# Nanobody variants against a MIP18 family-like protein

The target is a MIP18 family-like domain-containing protein from Paenibacillaceae.

Target sequence: MNLEDRILTALEEVLDPEVGVNIVDLGLVYEVSADENGKVKIEMTLTIPECPLADEIVEQVKKTVSQLPGVKEVDVRLVWEPRWTPARMNDRAREEIRARMSAVE

Starting nanobody, numbered sequentially along the chain: QVQLVESGGGLVQAGGSLRLSCAASGFTVSEVGMAWFRRAPGKEREFVAAISASGGSTYYTDSVKGRFTISRDHAKNTVSLQMNSLRPEDTAVYYCARSFGEGMTIFEELYDYWGQGTRVTVSA

Predicted structure:
Amino acid sequence: MNLEDRILTALEEVLDPEVGVNIVDLGLVYEVSADENGKVKIEMTLTIPECPLADEIVEQVKKTVSQLPGVKEVDVRLVWEPRWTPARMNDRAREEIRARMSAVE
Amino acid sequence: QVQLVESGGGLVQAGGSLRLSCAASGFTVSEVGMAWFRRAPGKEREFVAAISASGGSTYYTDSVKGRFTISRDHAKNTVSLQMNSLRPEDTAVYYCARSFGEGMTIFEELYDYWGQGTRVTVSA
């Protein structure tokens, strides 16, 4: 498994505090790249603009990725294009959210 | 038997104020995220304001920032929307909604219960 795949796997430990689901399953991680020197760039977004917890989430991403073997530097950039919508969630995120919703008839 | 009932709508002149209230039953409003949405004539329903569980953070759509305030009253089990400096563009049916979880979201598909709405008309 290459370093970029290991980074994505590690990011499954980072939860979005507004939705309570990890940022990978929500589709919040737009891009991960790592060069030969262990310099990592992560492009990600949030479910709402101006999220009051943005700094905390970004710091948690940096901390989680920095602990991985082969990582020397982590740059996290918040981007707003393309805008995030619930359509970006994978099946695990959708199932977890649906399980927490009340039955409605 | 979750229910949400909005009240407080009416006719008001531009520059005026209204306070909307959402009475909740079947759950405790402080334990989940709550929001207000609105539907203007001929338009799709749009997000207005949200409040996270436990009297936490609030979030507002840009067009209402500084004019509208979402709050909740645990003792009455209600959520309110104080609307100041009203404009004709604020004319809509306002809906109260309960989030599936504790946080704030602007996407209506993540709200599992909705009120019937209360009508606000702002005259020029």

All structures and effects on binding here are computed, so they are plausible estimates rather than measurements.

## CDR3 and its target contacts

What does G103→K do in the binder's CDR3 loop?

Result: Predicted binding is greatly reduced, and the starting sequence remains the working design. G103 forms a backbone-to-backbone hydrogen bond with target E18, whereas the lysine candidate cannot be placed reliably. Such a close approach may need glycine's small size or flexibility.

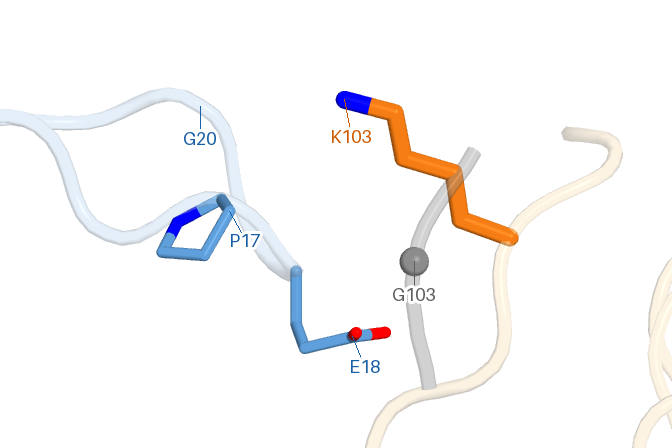
G103→K near target P17, E18 and G20, with the old side chain gray, the new one orange and target residues blue. Throughout, dashed lines are the polar contacts of just the one model drawn; only those that persist from model to model count as bonds in the text.

How does G101→S fare in the same loop?

Result: Predicted affinity increases, and the mutation is kept. The glycine has no consistent partner, but serine hydrogen-bonds to the backbone of target E18 and rests against target V19. Its small polar side chain probably helps anchor CDR3 to this target loop.

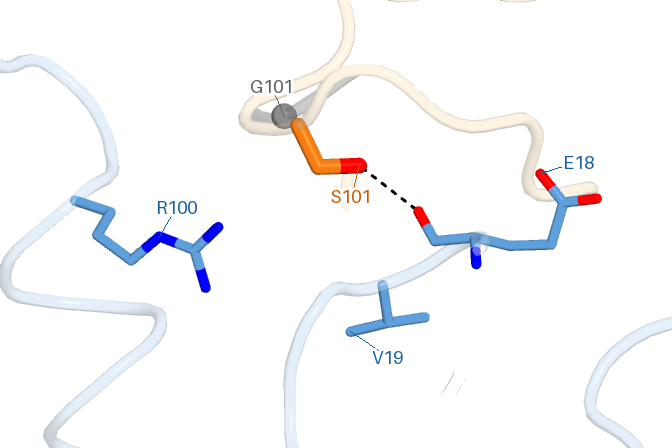
G101→S beside target E18, V19 and R100.

What about D112→P, near the end of CDR3?

Result: Predicted binding is essentially unchanged, so D112 stays. Proline gives up the aspartate's contact with target M101, while binder L110 shifts from target I97 to M101. These and other rearrangements may cancel out.

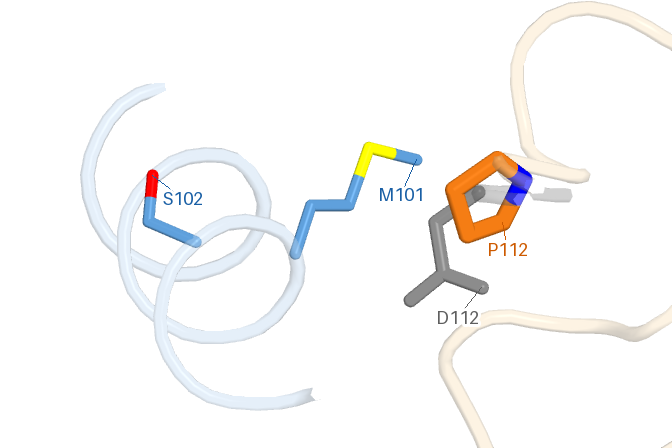
D112→P near target M101 and S102.

What follows from T105→L, in the middle of CDR3?

Result: The candidate ranks better and becomes the working design. Threonine only grazes target I48, whereas leucine lies against target E18 and V19. The larger nonpolar side chain plausibly covers this loop more fully. Elsewhere, binder L110 moves from target I97 to P86, and binder F100 loses touch with target V19.

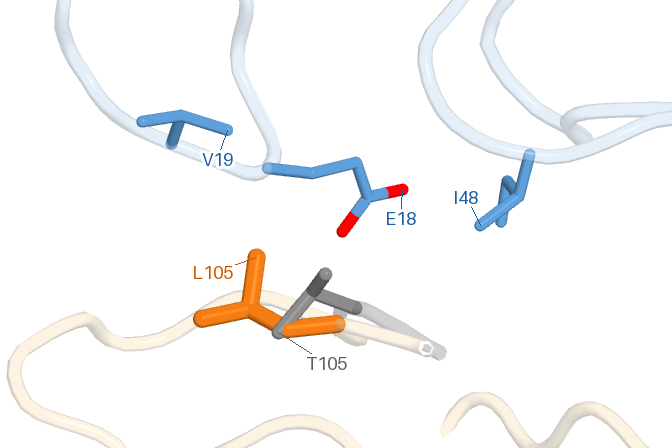
T105→L among target E18, V19 and I48.

How does D112→P behave with L105 in place?

Result: It ranks about the same and is not adopted. Aspartate and proline both touch target M101 here, which suggests that the negative charge contributes little.

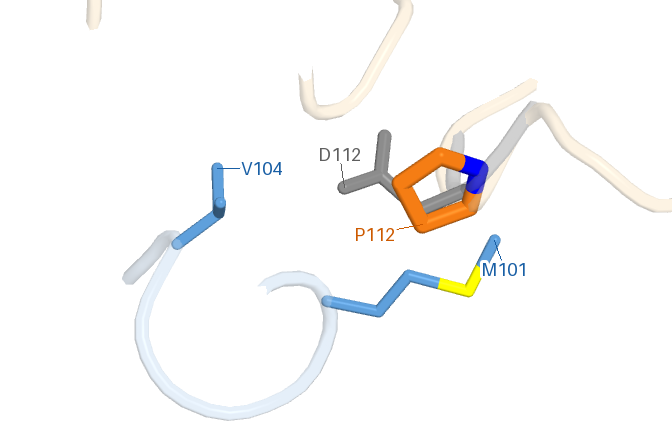
D112→P beside target M101 and V104.

## CDR3 against the target's loops and helices

What happens with R98→W + M104→H?

Result: The pair is computed to be strongly unfavorable and is dropped. In the working design, R98 touches target V104, while M104 makes a backbone hydrogen bond to target E18 and nestles among target E18, I48 and P52. The candidate has no dependable binding geometry. Rigid rings may fit poorly where flexible chains sit, but either mutation could be responsible.

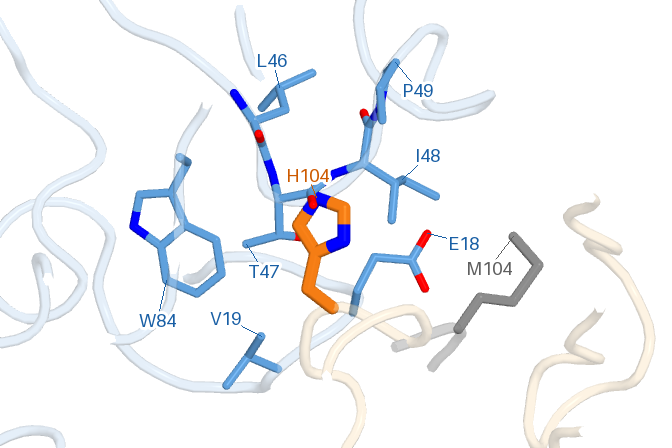
M104→H overlaid on the earlier design's pose, near target E18, V19, I48 and W84.

What does M104→P do on its own?

Result: Predicted affinity decreases sharply, so methionine stays. Proline only brushes target E18 and I48, and both the hydrogen bond and the contact with target P52 disappear. Its lack of a backbone NH and its short reach are likely causes.

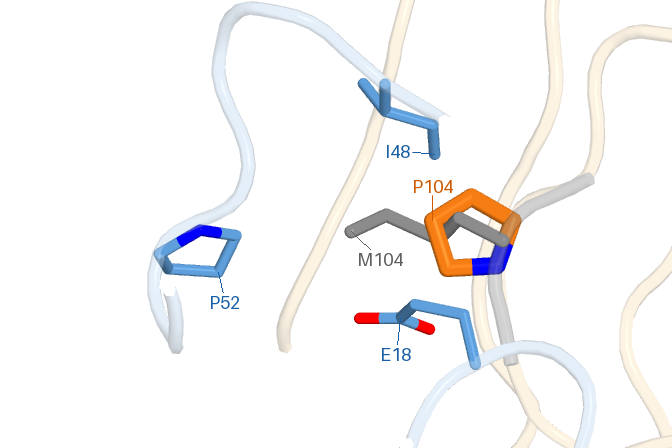
M104→P facing target E18, I48 and P52.

And M104→P + F107→Y?

Result: This candidate ranks far worse and is set aside. F107 lies against target W84, T85 and P86. Tyrosine touches target T47, W84 and P86 and hydrogen-bonds to the backbones of T47 and W84, but P104 retains only a packing contact with target E18. Since the proline alone is heavily penalized, the tyrosine's own value is unclear.

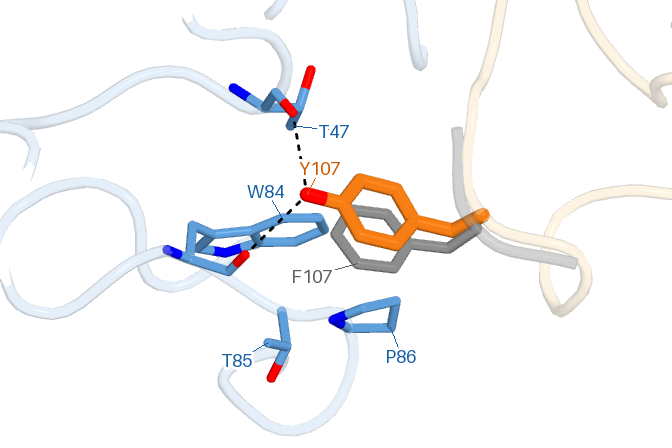
F107→Y among target T47, W84, T85 and P86.

How does F100→I + L105→Y compare?

Result: Predicted binding is greatly reduced, and neither mutation is kept. F100 normally covers the target helix at I97, R100 and M101, and L105 meets target E18 and V19. No convincing complex emerges for the candidate. Isoleucine may cover too little helix, or tyrosine may crowd the loop.

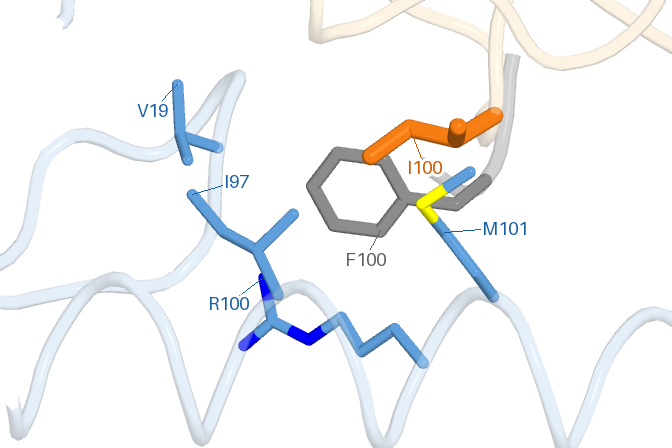
F100→I near target V19, I97, R100 and M101.

## CDR1

What is the effect of T28→S?

Result: The mutation is computed to be neutral, and T28 stays. Neither residue makes lasting contact with the target, so the lost methyl group probably matters little.

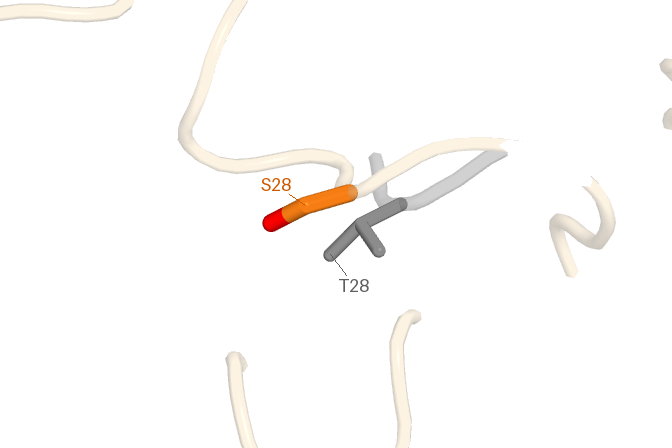
T28→S, with no target residue near enough to draw.

## The middle of CDR3

What comes of S101→M + G103→S?

Result: The pair is expected to reduce affinity substantially and is discarded. S101 and G103 both hydrogen-bond to the backbone of target E18, and replacing them leaves the binder's placement uncertain. Added bulk may keep the loops apart, consistent with G103→K, though the two mutations cannot be separated here.

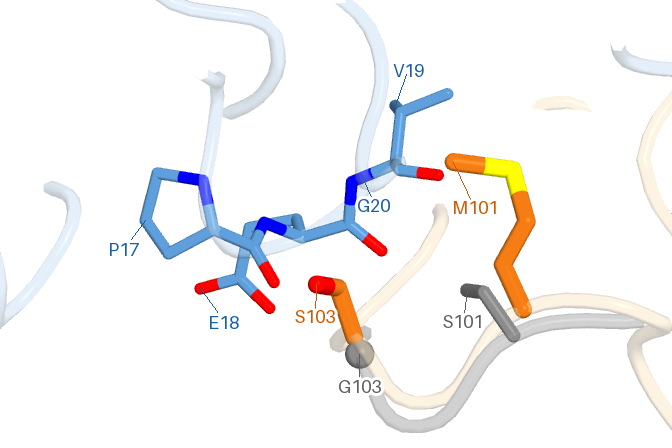
S101→M + G103→S overlaid on the earlier design's pose, beside target P17, E18, V19 and G20.

Where does M104→P + I106→M rank?

Result: It ranks far worse, leaving the working design as it is. P104 touches target E18 without the hydrogen bond or the contacts with target I48 and P52. Binder position 106 also leaves I48, with methionine merely skimming target T47. The proline could account for the loss by itself.

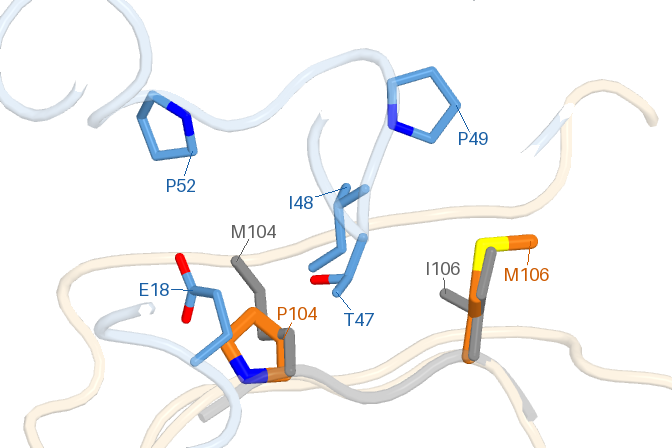
M104→P + I106→M near target E18, T47, I48 and P52.

What does L105→V + L110→K do?

Result: Predicted affinity decreases steeply, and both leucines stay. L105 contacts target E18 and V19, and L110 contacts target P86, but the candidate's structure is too uncertain to assign contacts. Valine may be too short, or lysine may bring charge into a nonpolar patch.

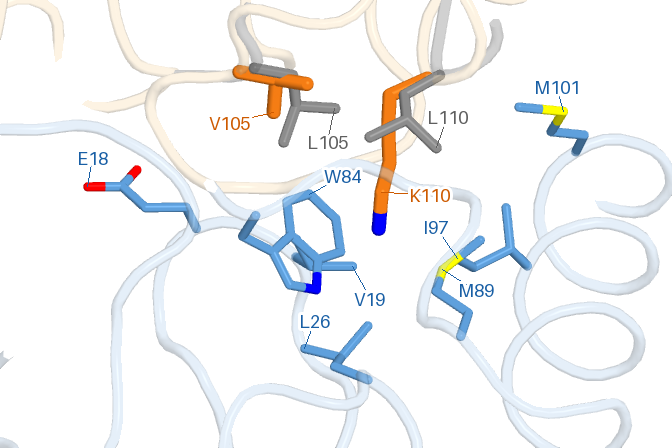
L105→V + L110→K overlaid on the earlier design's pose, with target E18, V19, W84, M89 and I97.

## Around the target's C-terminal helix

How does Y113→R fare at the end of CDR3?

Result: Predicted binding is about unchanged, and the mutation is not carried forward. Tyrosine makes only glancing contact with target V104 and E105, while arginine forms a salt bridge with E105. A charge pair at the chain's end may gain little in competition with water, and binder L110 also loses target P86.

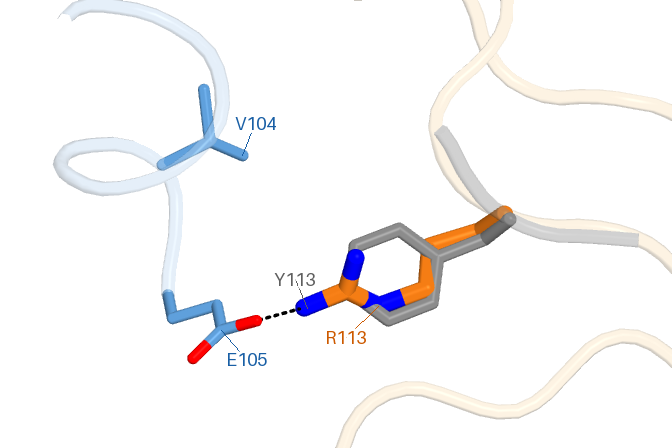
Y113→R beside target V104 and E105.

What about R98→V, at the base of CDR3?

Result: It is computed to be highly unfavorable, so arginine remains. R98 leans on target V104, and with valine no trustworthy complex is obtained. That contact alone hardly explains so large an effect, so arginine may also support the shape of CDR3.

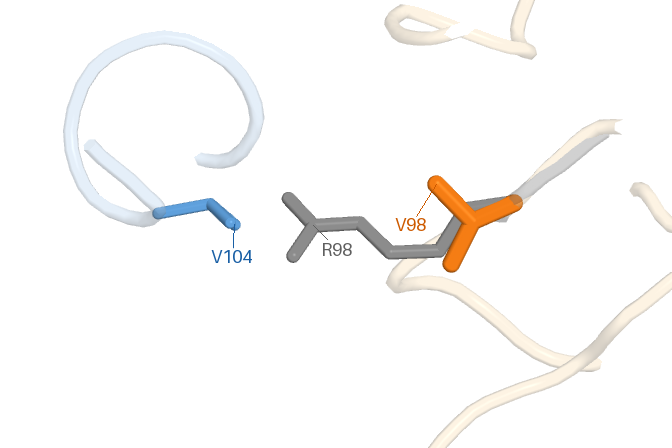
R98→V overlaid on the earlier design's pose, near target V104.

What happens with F100→Y + L105→F?

Result: Predicted binding is much reduced, and the pair is rejected. Y100 keeps the helix contacts, touches target V19 and hydrogen-bonds to its backbone. However, F105 holds target V19 without E18, G103 loses its hydrogen bond to E18, and M104 no longer rests against it. Binder E109 also parts from target P86. The new bond apparently cannot offset a loosened hold on E18, though neither mutation is tested alone.

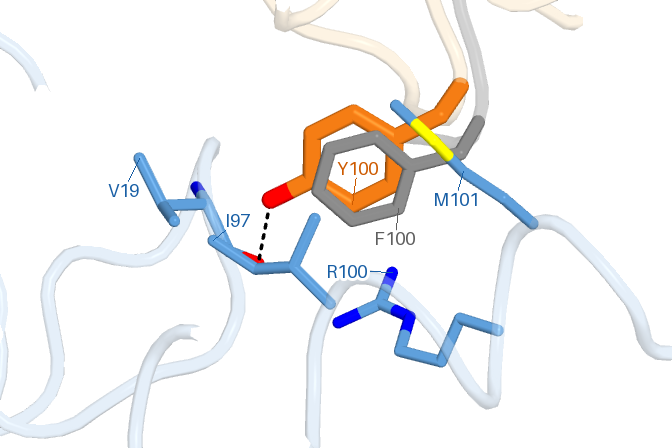
F100→Y among target V19, I97, R100 and M101.

How does D112→P + Y113→I compare?

Result: The pair is expected to enhance affinity and joins the working design. Where aspartate touches only target M101, P112 also reaches target V104 and E105. I113 settles against those same V104 and E105, which tyrosine only grazes. Closer packing at the helix end is the likely benefit. Proline alone is neutral, so the gain may come from isoleucine or from the combination.

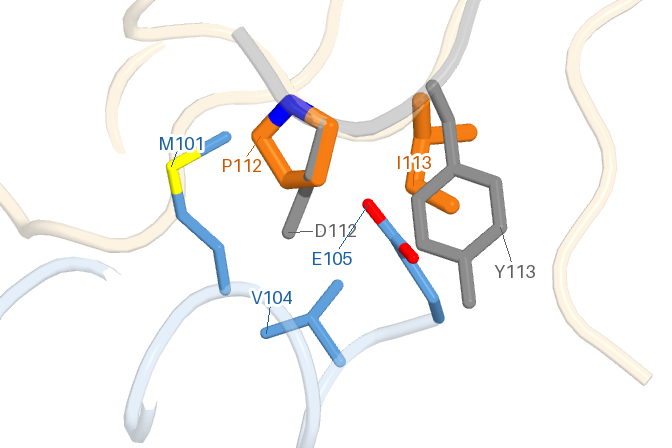
D112→P + Y113→I beside target M101, V104 and E105.

## The whole interface

The best design carries G101→S + T105→L + D112→P + Y113→I and ranks far better than the start, with a confidently predicted interface.

Final sequence: QVQLVESGGGLVQAGGSLRLSCAASGFTVSEVGMAWFRRAPGKEREFVAAISASGGSTYYTDSVKGRFTISRDHAKNTVSLQMNSLRPEDTAVYYCARSFSEGMLIFEELYPIWGQGTRVTVSA

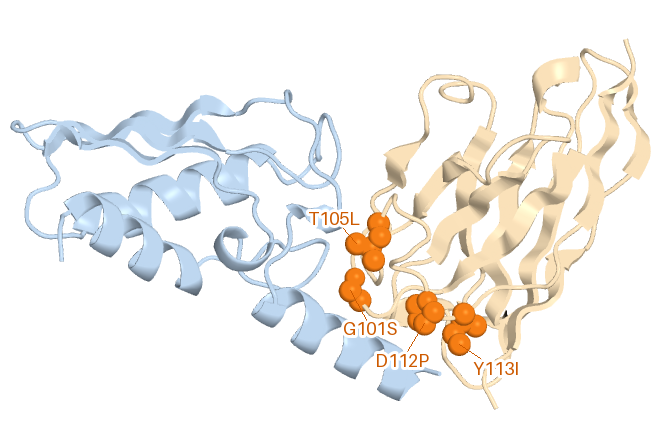
The final complex, with the target pale blue, the binder pale orange and side chains that differ from the start as orange spheres.

The predictions favor an interface carried by CDR3, held closely against target E18 and V19. There they prefer a small hydrogen-bonding serine at binder position 101, glycine at 103, flexible nonpolar methionine at 104 and leucine at 105.

Along the target's C-terminal helix, the favored binder has aromatic F100, long-chained R98 and the compact nonpolar pair P112 and I113. Binder I106 and CDR2 residue Y59 meet target I48, while binder F107, E109 and L110 gather around target P86, although none of these five is tested alone.

The predictions argue against lysine at binder position 103, proline at 104 and valine at 98. Aromatic or shorter replacements for L105 also look risky, though that evidence comes from paired mutations and the starting threonine. An added hydrogen bond or salt bridge does not guarantee better predicted binding, especially when the backbone hydrogen bonds to target E18 are disturbed.